Target, DUF1653 domain-containing protein from Micrococcaceae: MTTTTLLDTPAVGARYRRHSTGRIWHVTRICDSGLIALTEDFYGCEARDYVSLTDFADAYEPAT

Starting antibody Fv, with the heavy and light chains each numbered sequentially: VH: EVQLVESGGGLVQPGRSLRLSCTASGFTFSKYAMDWVRQAPGKGLEWVAEIASVSNIGHTEYAESVKGRFTISRDDSKSIVYLQMNSLRTEDTALYYCTRPPYDEEERVYLTYFDVWGKGTTVTVSS VL: DIQMTQSPSSVSASVGDRVTITCRASQSIGYSLNWYQQKPGKAPKLLIYKASTLQSGVPSRFSGSGSGTDFTLTISSLQPEDFASYFCQQFYWGIWTFGGGTKVEME

Folding the sequences together gives this model.
Amino acid sequence: MTTTTLLDTPAVGARYRRHSTGRIWHVTRICDSGLIALTEDFYGCEARDYVSLTDFADAYEPAT
Amino acid sequence: EVQLVESGGGLVQPGRSLRLSCTASGFTFSKYAMDWVRQAPGKGLEWVAEIASVSNIGHTEYAESVKGRFTISRDDSKSIVYLQMNSLRTEDTALYYCTRPPYDEEERVYLTYFDVWGKGTTVTVSS
Amino acid sequence: DIQMTQSPSSVSASVGDRVTITCRASQSIGYSLNWYQQKPGKAPKLLIYKASTLQSGVPSRFSGSGSGTDFTLTISSLQPEDFASYFCQQFYWGIWTFGGGTKVEME
């Protein structure tokens, strides 16, 4: 187990499930600041989020 | 009660600059993204810019028509959002609305419509 | 960017008429389309979000339908207070896009 593991930056267009709702989101942009922009994929662009990589890893999991 | 009050509009010559302000009240300003939407006389609505609140430095987005000329910023301690408009053109003539998307406090996400609008401030760019 | 084409640009109608306004997106946006009413001299007011969900306080004579690229706002029986302009709006990848608007005028 490494203590220096870097969190992986998601790919634009990749789909994720938000833990709190179970709904599908997709990554729309990796901002210069390092923020991950996401939009809810259910019925298109219903909601949107801007999160740090750490908060992204906490709130989202790969979709399947 | 939630309010947005715009100010700073006026008559300016092409090529000049103007700064709009929007003072917010009745909500926790620092949690919300804030937007500018404009409406040319007798025309439809055009989104101009957005600043999302992440920490003390928001993420900004701009319409292609204003990118490089306009700058959106915010001062959370004063609950004010600004729009700095440089290199103004006659096609920038419009009523400028300050707007707010809803924020879902449980999920900490922004919705994709505008639920609060100010009355607007008029910018006229003319020789 | 997604282009929103709204039609008609204006319509003249009488109280009691059924009025239909359409909005077409240049690519599929699922159900991510909202409708606003704007009365003269006032800021826009949200009517419908997510293509068909009425905002609280909006009369049931307003309805929205459609998905993908083609969307419709319907006023089933026009009332005097419905004289206004109507705009569709969507959000895609950080960019807000409005339709060109439809002015509903009383005959």

All structures and changes in binding described here are predictions, and none has been measured.

## Step 1: CDR-H2, CDR-H3 and CDR-L1 together

With heavy E50R/L111F and light S32K, computed binding goes down. In the starting design, heavy Glu50 forms a salt bridge with target Arg48. Heavy Leu111 rests against target Ala47 and hydrogen-bonds through its backbone to Arg48, while light Ser32 fits against target Gly44 and Cys45, bonding to the latter's backbone.

The mutant cannot be placed reliably on the target, so its contacts are unknown. An arginine facing target Arg48 would plausibly turn attraction into repulsion, but the other two mutations also add bulk, and none can be singled out. The starting design remains the incumbent.

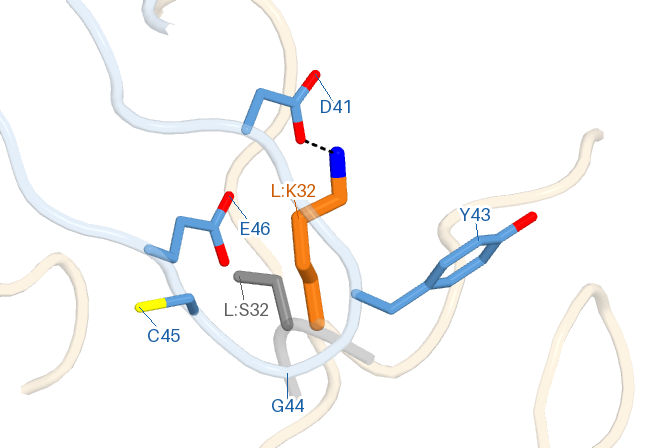
Light S32K beside target Asp41, Tyr43, Gly44, Cys45 and Glu46, with the old side chain in gray, the new one in orange and the target's residues in blue. These views use one predicted model apiece and draw its polar contacts as dashes; only those that persist from model to model count as bonds in the text.

## Step 2: Heavy Ser55

Heavy S55E leaves predicted binding about the same. Neither serine nor glutamate makes a lasting contact with the target from this CDR-H2 position, so the added charge appears to have no partner. The incumbent stays.

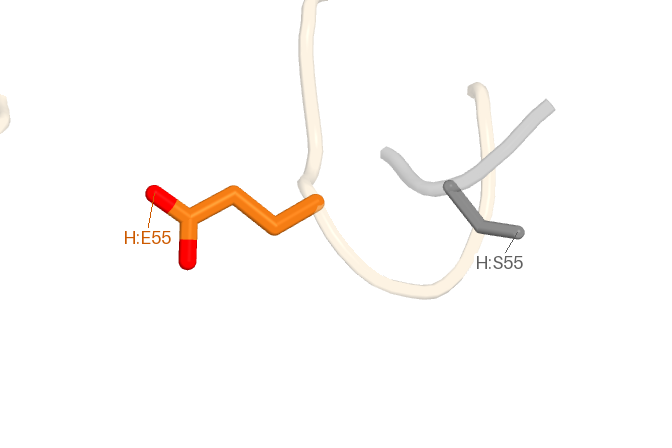
Heavy S55E, with no target residue near enough to draw.

## Step 3: Histidine at light 31

Light Y31H is predicted to bind about as well as the incumbent. Tyr31, in CDR-L1, shares a main-chain hydrogen bond with target Tyr43, whereas histidine only grazes target Tyr43 and Gly44. Elsewhere, heavy Asn56 comes to lie against target Tyr50. The lost bond may be worth little, or the new contact may offset it. The mutation is not kept.

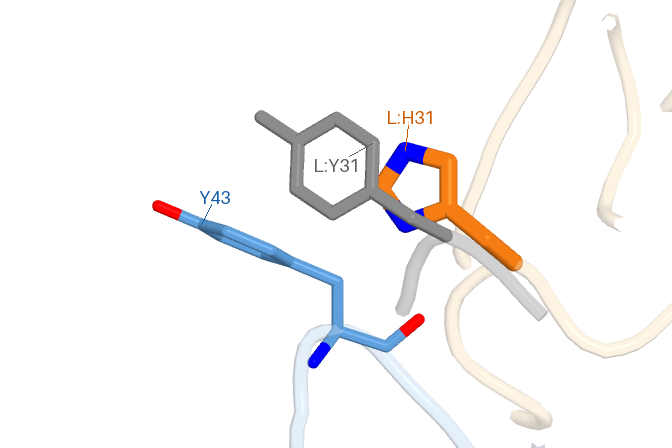
Light Y31H next to target Tyr43.

## Step 4: Light Ser32

Computed binding holds level with light S32M. Methionine gives up serine's contact with target Gly44 and its hydrogen bond to the Cys45 backbone, and lies against target Thr39 and Cys45. In CDR-L3, light Tyr92 gains packing and a backbone hydrogen bond with target His26, while light Trp93 leaves target Thr28. There seems to be room for a longer, flexible, uncharged side chain, but no net benefit, and Ser32 stays.

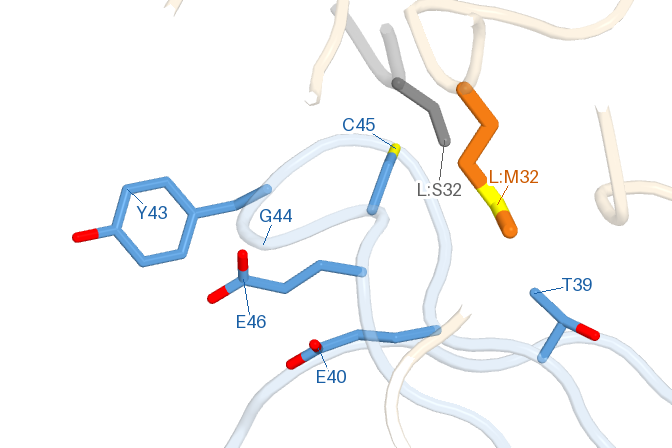
Light S32M among target Thr39, Glu40 and Tyr43 through Glu46.

## Step 5: Heavy Asp115

Heavy D115S makes no appreciable difference to predicted binding. It removes a negative charge from CDR-H3 at a position that has no consistent contact with the target before or after. The incumbent is unchanged.

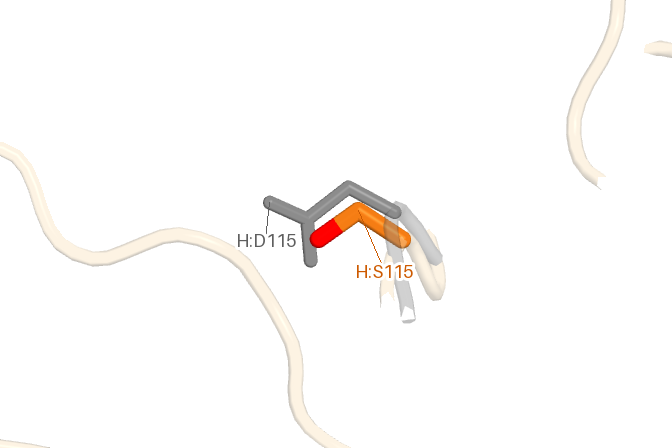
Heavy D115S, with no target residue within drawing distance.

## Step 6: Phenylalanine at light 92

With light Y92F, predicted binding is essentially unchanged. The CDR-L3 tyrosine only brushes target Cys45, and phenylalanine, lacking the hydroxyl, makes no persistent contact. The hydroxyl appears to contribute little, and the mutation is dropped.

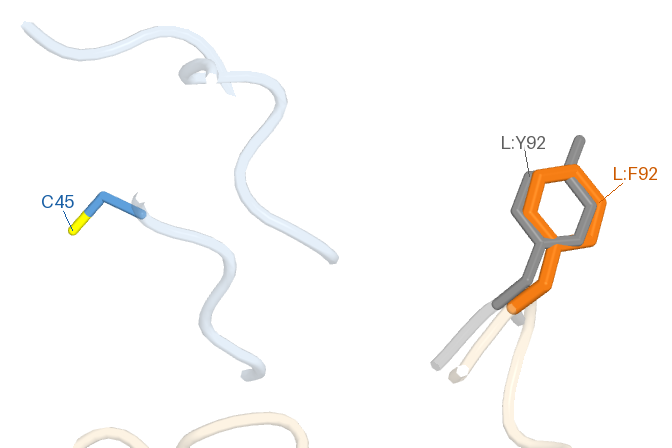
Light Y92F near target Cys45.

## Step 7: CDR-H3 and CDR-L3 together

Heavy E107R/V109G with light W93M is predicted to bind about the same as the incumbent. The contacts nevertheless change considerably. Heavy Glu107 has a salt bridge to target Arg18, a hydrogen bond to Ser20 and contact with Thr21. Arginine keeps the backbone bond to target Arg18 but pairs with target Glu40 and Glu46, touches Ala47, and sits close to the like charge of Arg23.

Heavy Val109 lies against target Trp25 and Asp49, packing that glycine largely gives up. Light Trp93 covers target Val12, His26 and Thr28, whereas methionine contacts Arg29 and bonds to it through the backbone. Heavy Glu106 gains a salt bridge with target Arg23, heavy Arg108 gains a backbone bond to target Arg18, and heavy Leu111 loses its bond to target Arg48. Gains and losses may cancel. None of the mutations is kept.

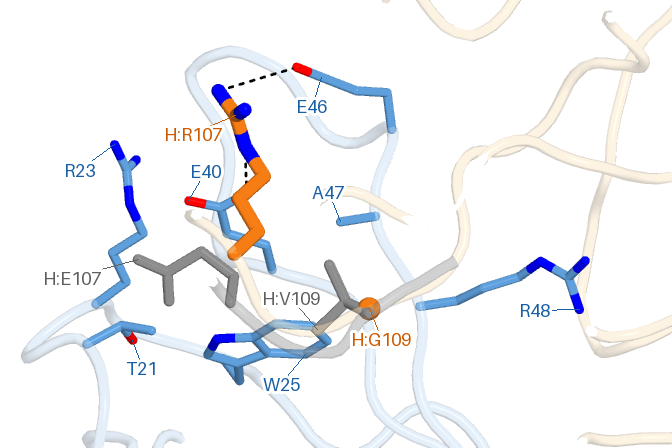
Heavy E107R/V109G, with the old binder overlaid on the new pose, near target Thr21, Arg23, Trp25, Glu40 and Glu46 through Arg48.

## Step 8: Heavy Tyr110

Heavy Y110N leaves computed binding where it was. The tyrosine lies against target Arg48 and Tyr50 and pairs main chain to main chain with Arg48. Asparagine loses the packing but keeps that pairing and adds a backbone bond to the same arginine. Heavy Asn56 now bonds to target Asp49 and touches Tyr50, and heavy Glu107 shifts a hydrogen bond from target Ser20 to Thr21. The surviving backbone pairing and new contacts may make up for the ring. Tyr110 stays.

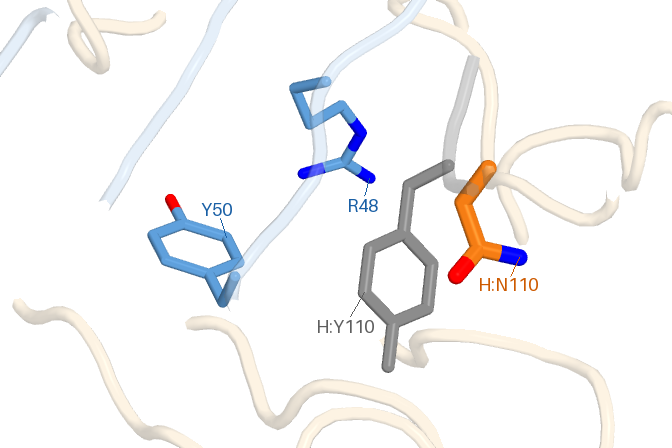
Heavy Y110N beside target Arg48 and Tyr50.

## Step 9: Heavy Arg108

Predicted binding hardly moves with heavy R108K. Both residues are positive, and both make only glancing contact with target Asp49, so the interface sees little difference. The incumbent stands.

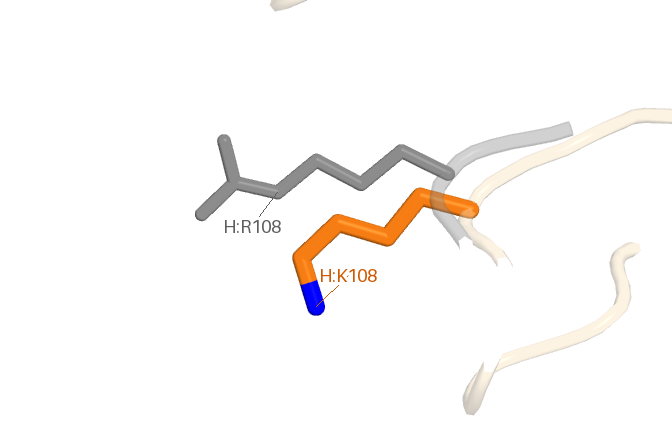
Heavy R108K, with no target residue close enough to appear.

## Step 10: CDR-H3 and CDR-L1 together

Heavy Y110F/T112I with light S32F is predicted to bind worse. In the incumbent, heavy Thr112 fits along target Cys45 through Arg48 and hydrogen-bonds to the backbone of Cys45 and Glu46. Light Ser32 bonds to the same loop, and heavy Tyr110 lies on target Arg48 and Tyr50.

No dependable pose emerges for the mutant. Replacing small hydroxyl side chains with larger nonpolar ones could crowd the loop and leave its backbone without partners, though the individual effects cannot be separated. The set is discarded.

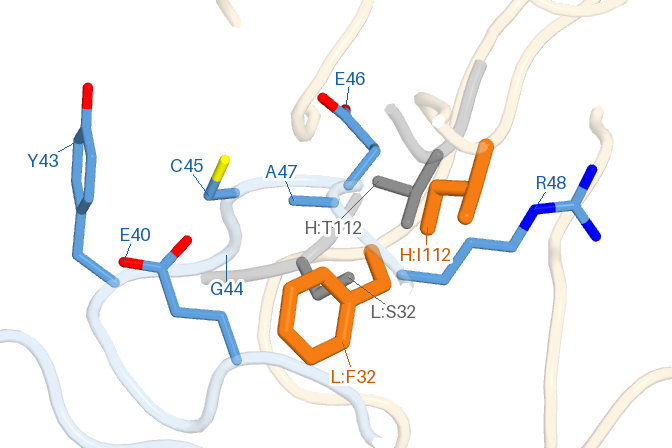
Heavy T112I and light S32F around target Glu40 and Tyr43 through Arg48.

## Step 11: CDR-H2, CDR-L2 and CDR-L3 together

Heavy A52W with light K50Y/W93L gives about the same computed binding. Heavy Ala52 has no stable contact, while tryptophan reaches target Leu35 and Tyr50. At light 50, tyrosine keeps lysine's contact with target Glu46 and adds Gly44 and Cys45. Light Leu93 retains target Thr28 and gains a backbone bond to Arg29, but loses Val12 and His26. Light Ser32 also gains a hydrogen bond to target Glu46. Added packing in one place may balance lost packing in another, and the incumbent stays.

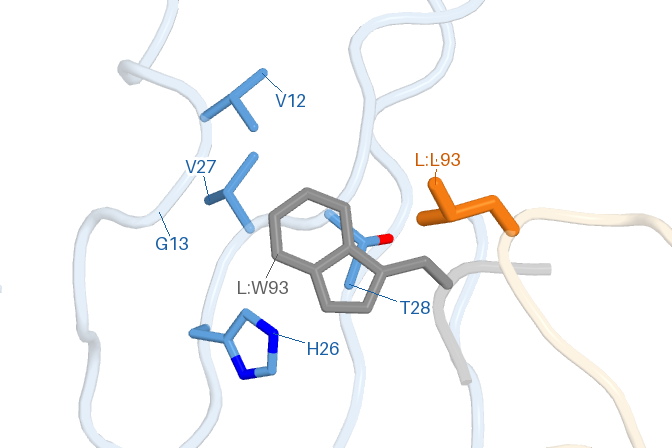
Light W93L near target Val12, Gly13, His26, Val27 and Thr28.

## Step 12: Isoleucine at light 31

Light Y31I has little effect on predicted binding. The main-chain hydrogen bond with target Tyr43 gives way to packing against that residue. As with histidine, the position appears not to depend on tyrosine. The mutation is not carried forward.

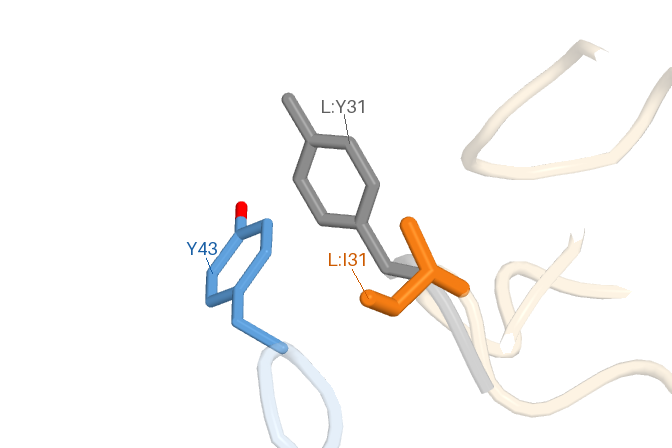
Light Y31I beside target Tyr43.

## Step 13: Proline at light 92

With light Y92P, computed binding goes up. Where tyrosine only skims target Cys45, proline makes a backbone hydrogen bond to target His26, on a strand. Neighboring light Trp93 loses contact with target Thr28.

The same bond and the same loss appear in step 4 without benefit, so the bond alone does not explain the result. Proline restricts the backbone and may hold CDR-L3 in a shape suited to binding, which phenylalanine in step 6 would not do. This design becomes the incumbent.

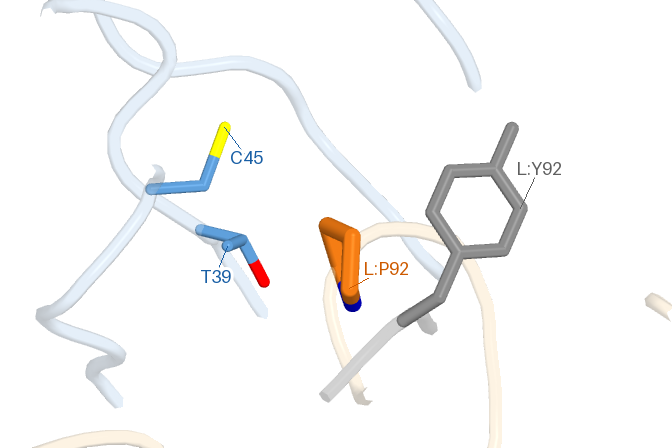
Light Y92P with target Thr39 and Cys45.

## Step 14: Heavy Thr112

Heavy T112H is predicted to bind worse than the new incumbent. Threonine hydrogen-bonds to the backbone of target Cys45 and Glu46 and nestles against Glu46, Ala47 and Arg48. Histidine keeps only packing with Glu46, and light Ser32 loses its packing against target Cys45. The ring is probably too large for this close fit. That makes T112I a reasonable suspect in step 10, without proving it. Thr112 stays.

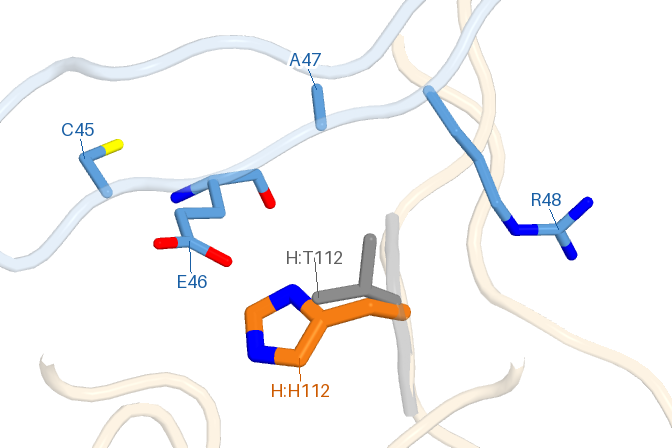
Heavy T112H beside target Cys45, Glu46, Ala47 and Arg48.

## Step 15: Histidine at light 31, with Pro92 present

Light Y31H again leaves predicted binding about level. In this incumbent, tyrosine rests against target Tyr43, which histidine scarcely reaches. Loosening that contact seems to cost little, and the incumbent is retained.

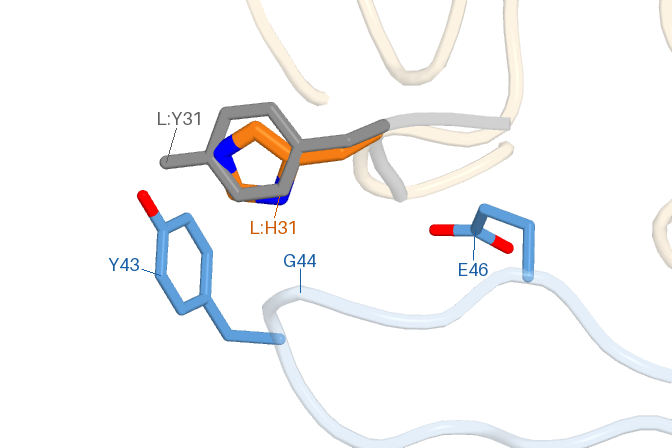
Light Y31H near target Tyr43, Gly44 and Glu46.

## Step 16: CDR-H3, CDR-L1 and CDR-L3 together

Heavy L111K with light Y31F/W96F is predicted to bind better. Heavy Leu111 lies against target Glu46 and Ala47. Lysine gives up Ala47 but keeps the Glu46 packing and the backbone bond to target Arg48, and adds a salt bridge to Glu46. Light Phe31 leaves target Tyr43 and just grazes Gly44, while light Phe96 sits against target Arg48 as tryptophan does. Heavy Tyr110 regains contact with target Tyr50.

The salt bridge is a plausible source of the gain, since lysine offers both a hydrocarbon stem for packing and a charge to match the glutamate. No variant isolates it, however. All three mutations pass into the incumbent, joining light Y92P.

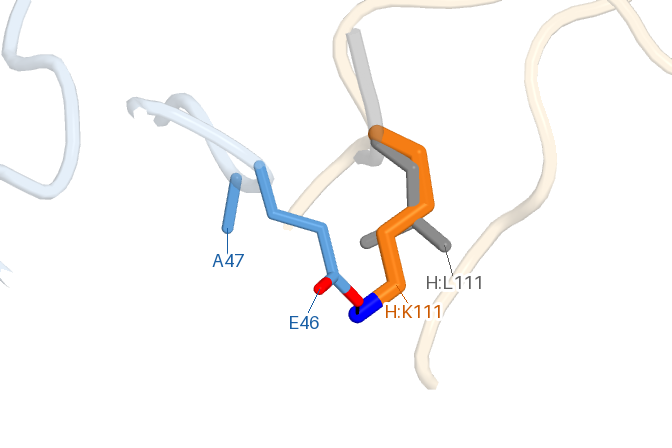
Heavy L111K next to target Glu46 and Ala47.

## Step 17: Heavy Ala52

Computed binding goes up with heavy A52L. Alanine hardly reaches target Tyr50, whereas leucine sits against it. Heavy Glu50 loses a hydrogen bond to that tyrosine, but the nonpolar packing apparently outweighs the loss. Tryptophan also reaches target Tyr50 in step 11 without a net gain, perhaps because of its bulk or the accompanying mutations. Leu52 joins the incumbent.

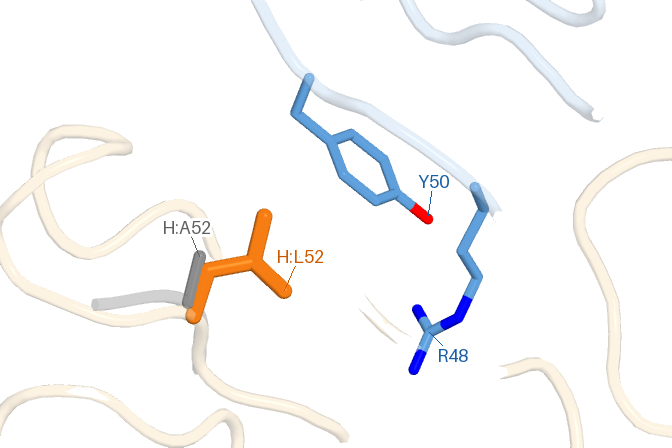
Heavy A52L beside target Arg48 and Tyr50.

## Step 18: Heavy Val109

With heavy V109Q, computed binding goes down. Valine touches both target Trp25 and Asp49, and glutamine keeps only Trp25. A compact nonpolar side chain probably fits here better than a long polar one. Glycine also loses packing in step 7, where the accompanying new salt bridges may hide a cost. Val109 stays.

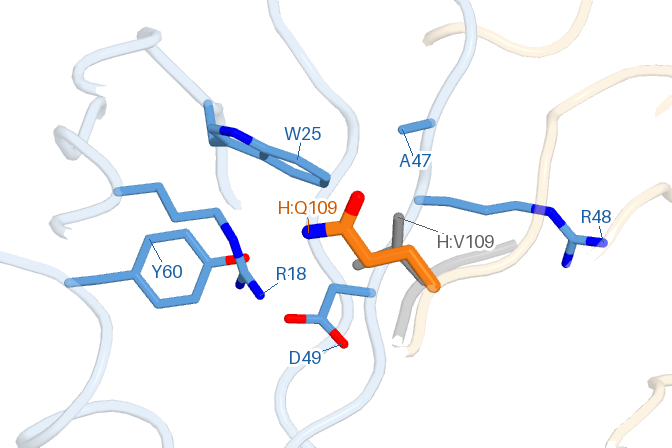
Heavy V109Q among target Arg18, Trp25, Ala47, Arg48, Asp49 and Tyr60.

## The resulting design

The best design is the incumbent from step 17, carrying heavy A52L/L111K and light Y31F/Y92P/W96F. It is predicted to bind far better than the starting design, with moderate confidence in the modelled interface.

Its sequence is: VH: EVQLVESGGGLVQPGRSLRLSCTASGFTFSKYAMDWVRQAPGKGLEWVAEILSVSNIGHTEYAESVKGRFTISRDDSKSIVYLQMNSLRTEDTALYYCTRPPYDEEERVYKTYFDVWGKGTTVTVSS VL: DIQMTQSPSSVSASVGDRVTITCRASQSIGFSLNWYQQKPGKAPKLLIYKASTLQSGVPSRFSGSGSGTDFTLTISSLQPEDFASYFCQQFPWGIFTFGGGTKVEME

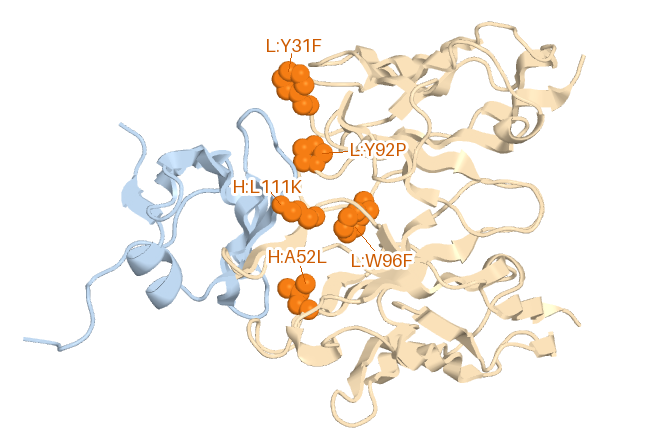
The whole final complex, with the target in pale blue, the binder in pale orange and side chains that differ from the start as orange spheres.

## What the target wants from a binder

The predictions favor a CDR-H3 that runs closely along target Glu46 through Tyr50, anchored by backbone hydrogen bonds from heavy 110, 111 and 112. They prefer compact, nonpolar valine at heavy 109 against target Trp25, and small, polar threonine at heavy 112. Lysine at heavy 111 matches target Glu46, although its predicted benefit is seen only in combination.

Target Arg48 is central, met by the negative charge of heavy Glu50 and by aromatic heavy Tyr110, light Phe91 and light Phe96. Next to it, target Tyr50 and Leu35 offer a packing surface for heavy Leu52, Asn56, Ile57 and His59, and a medium-sized hydrophobic side chain is favored over alanine at heavy 52. In CDR-L3 the predictions favor proline at light 92, beside target His26. The final model also retains salt bridges from heavy Glu107 to target Arg18 and from heavy Glu61 to target Arg29, neither tested on its own.

The predictions argue against histidine at heavy 112 and glutamine at heavy 109. Less certainly, because the evidence comes from combined mutations, they argue against a positive charge facing target Arg48 and against crowding the target's Cys45 loop from both chains at once. The single substitutions tried at heavy 55, 108 and 115 and at light 31 offer no predicted gain.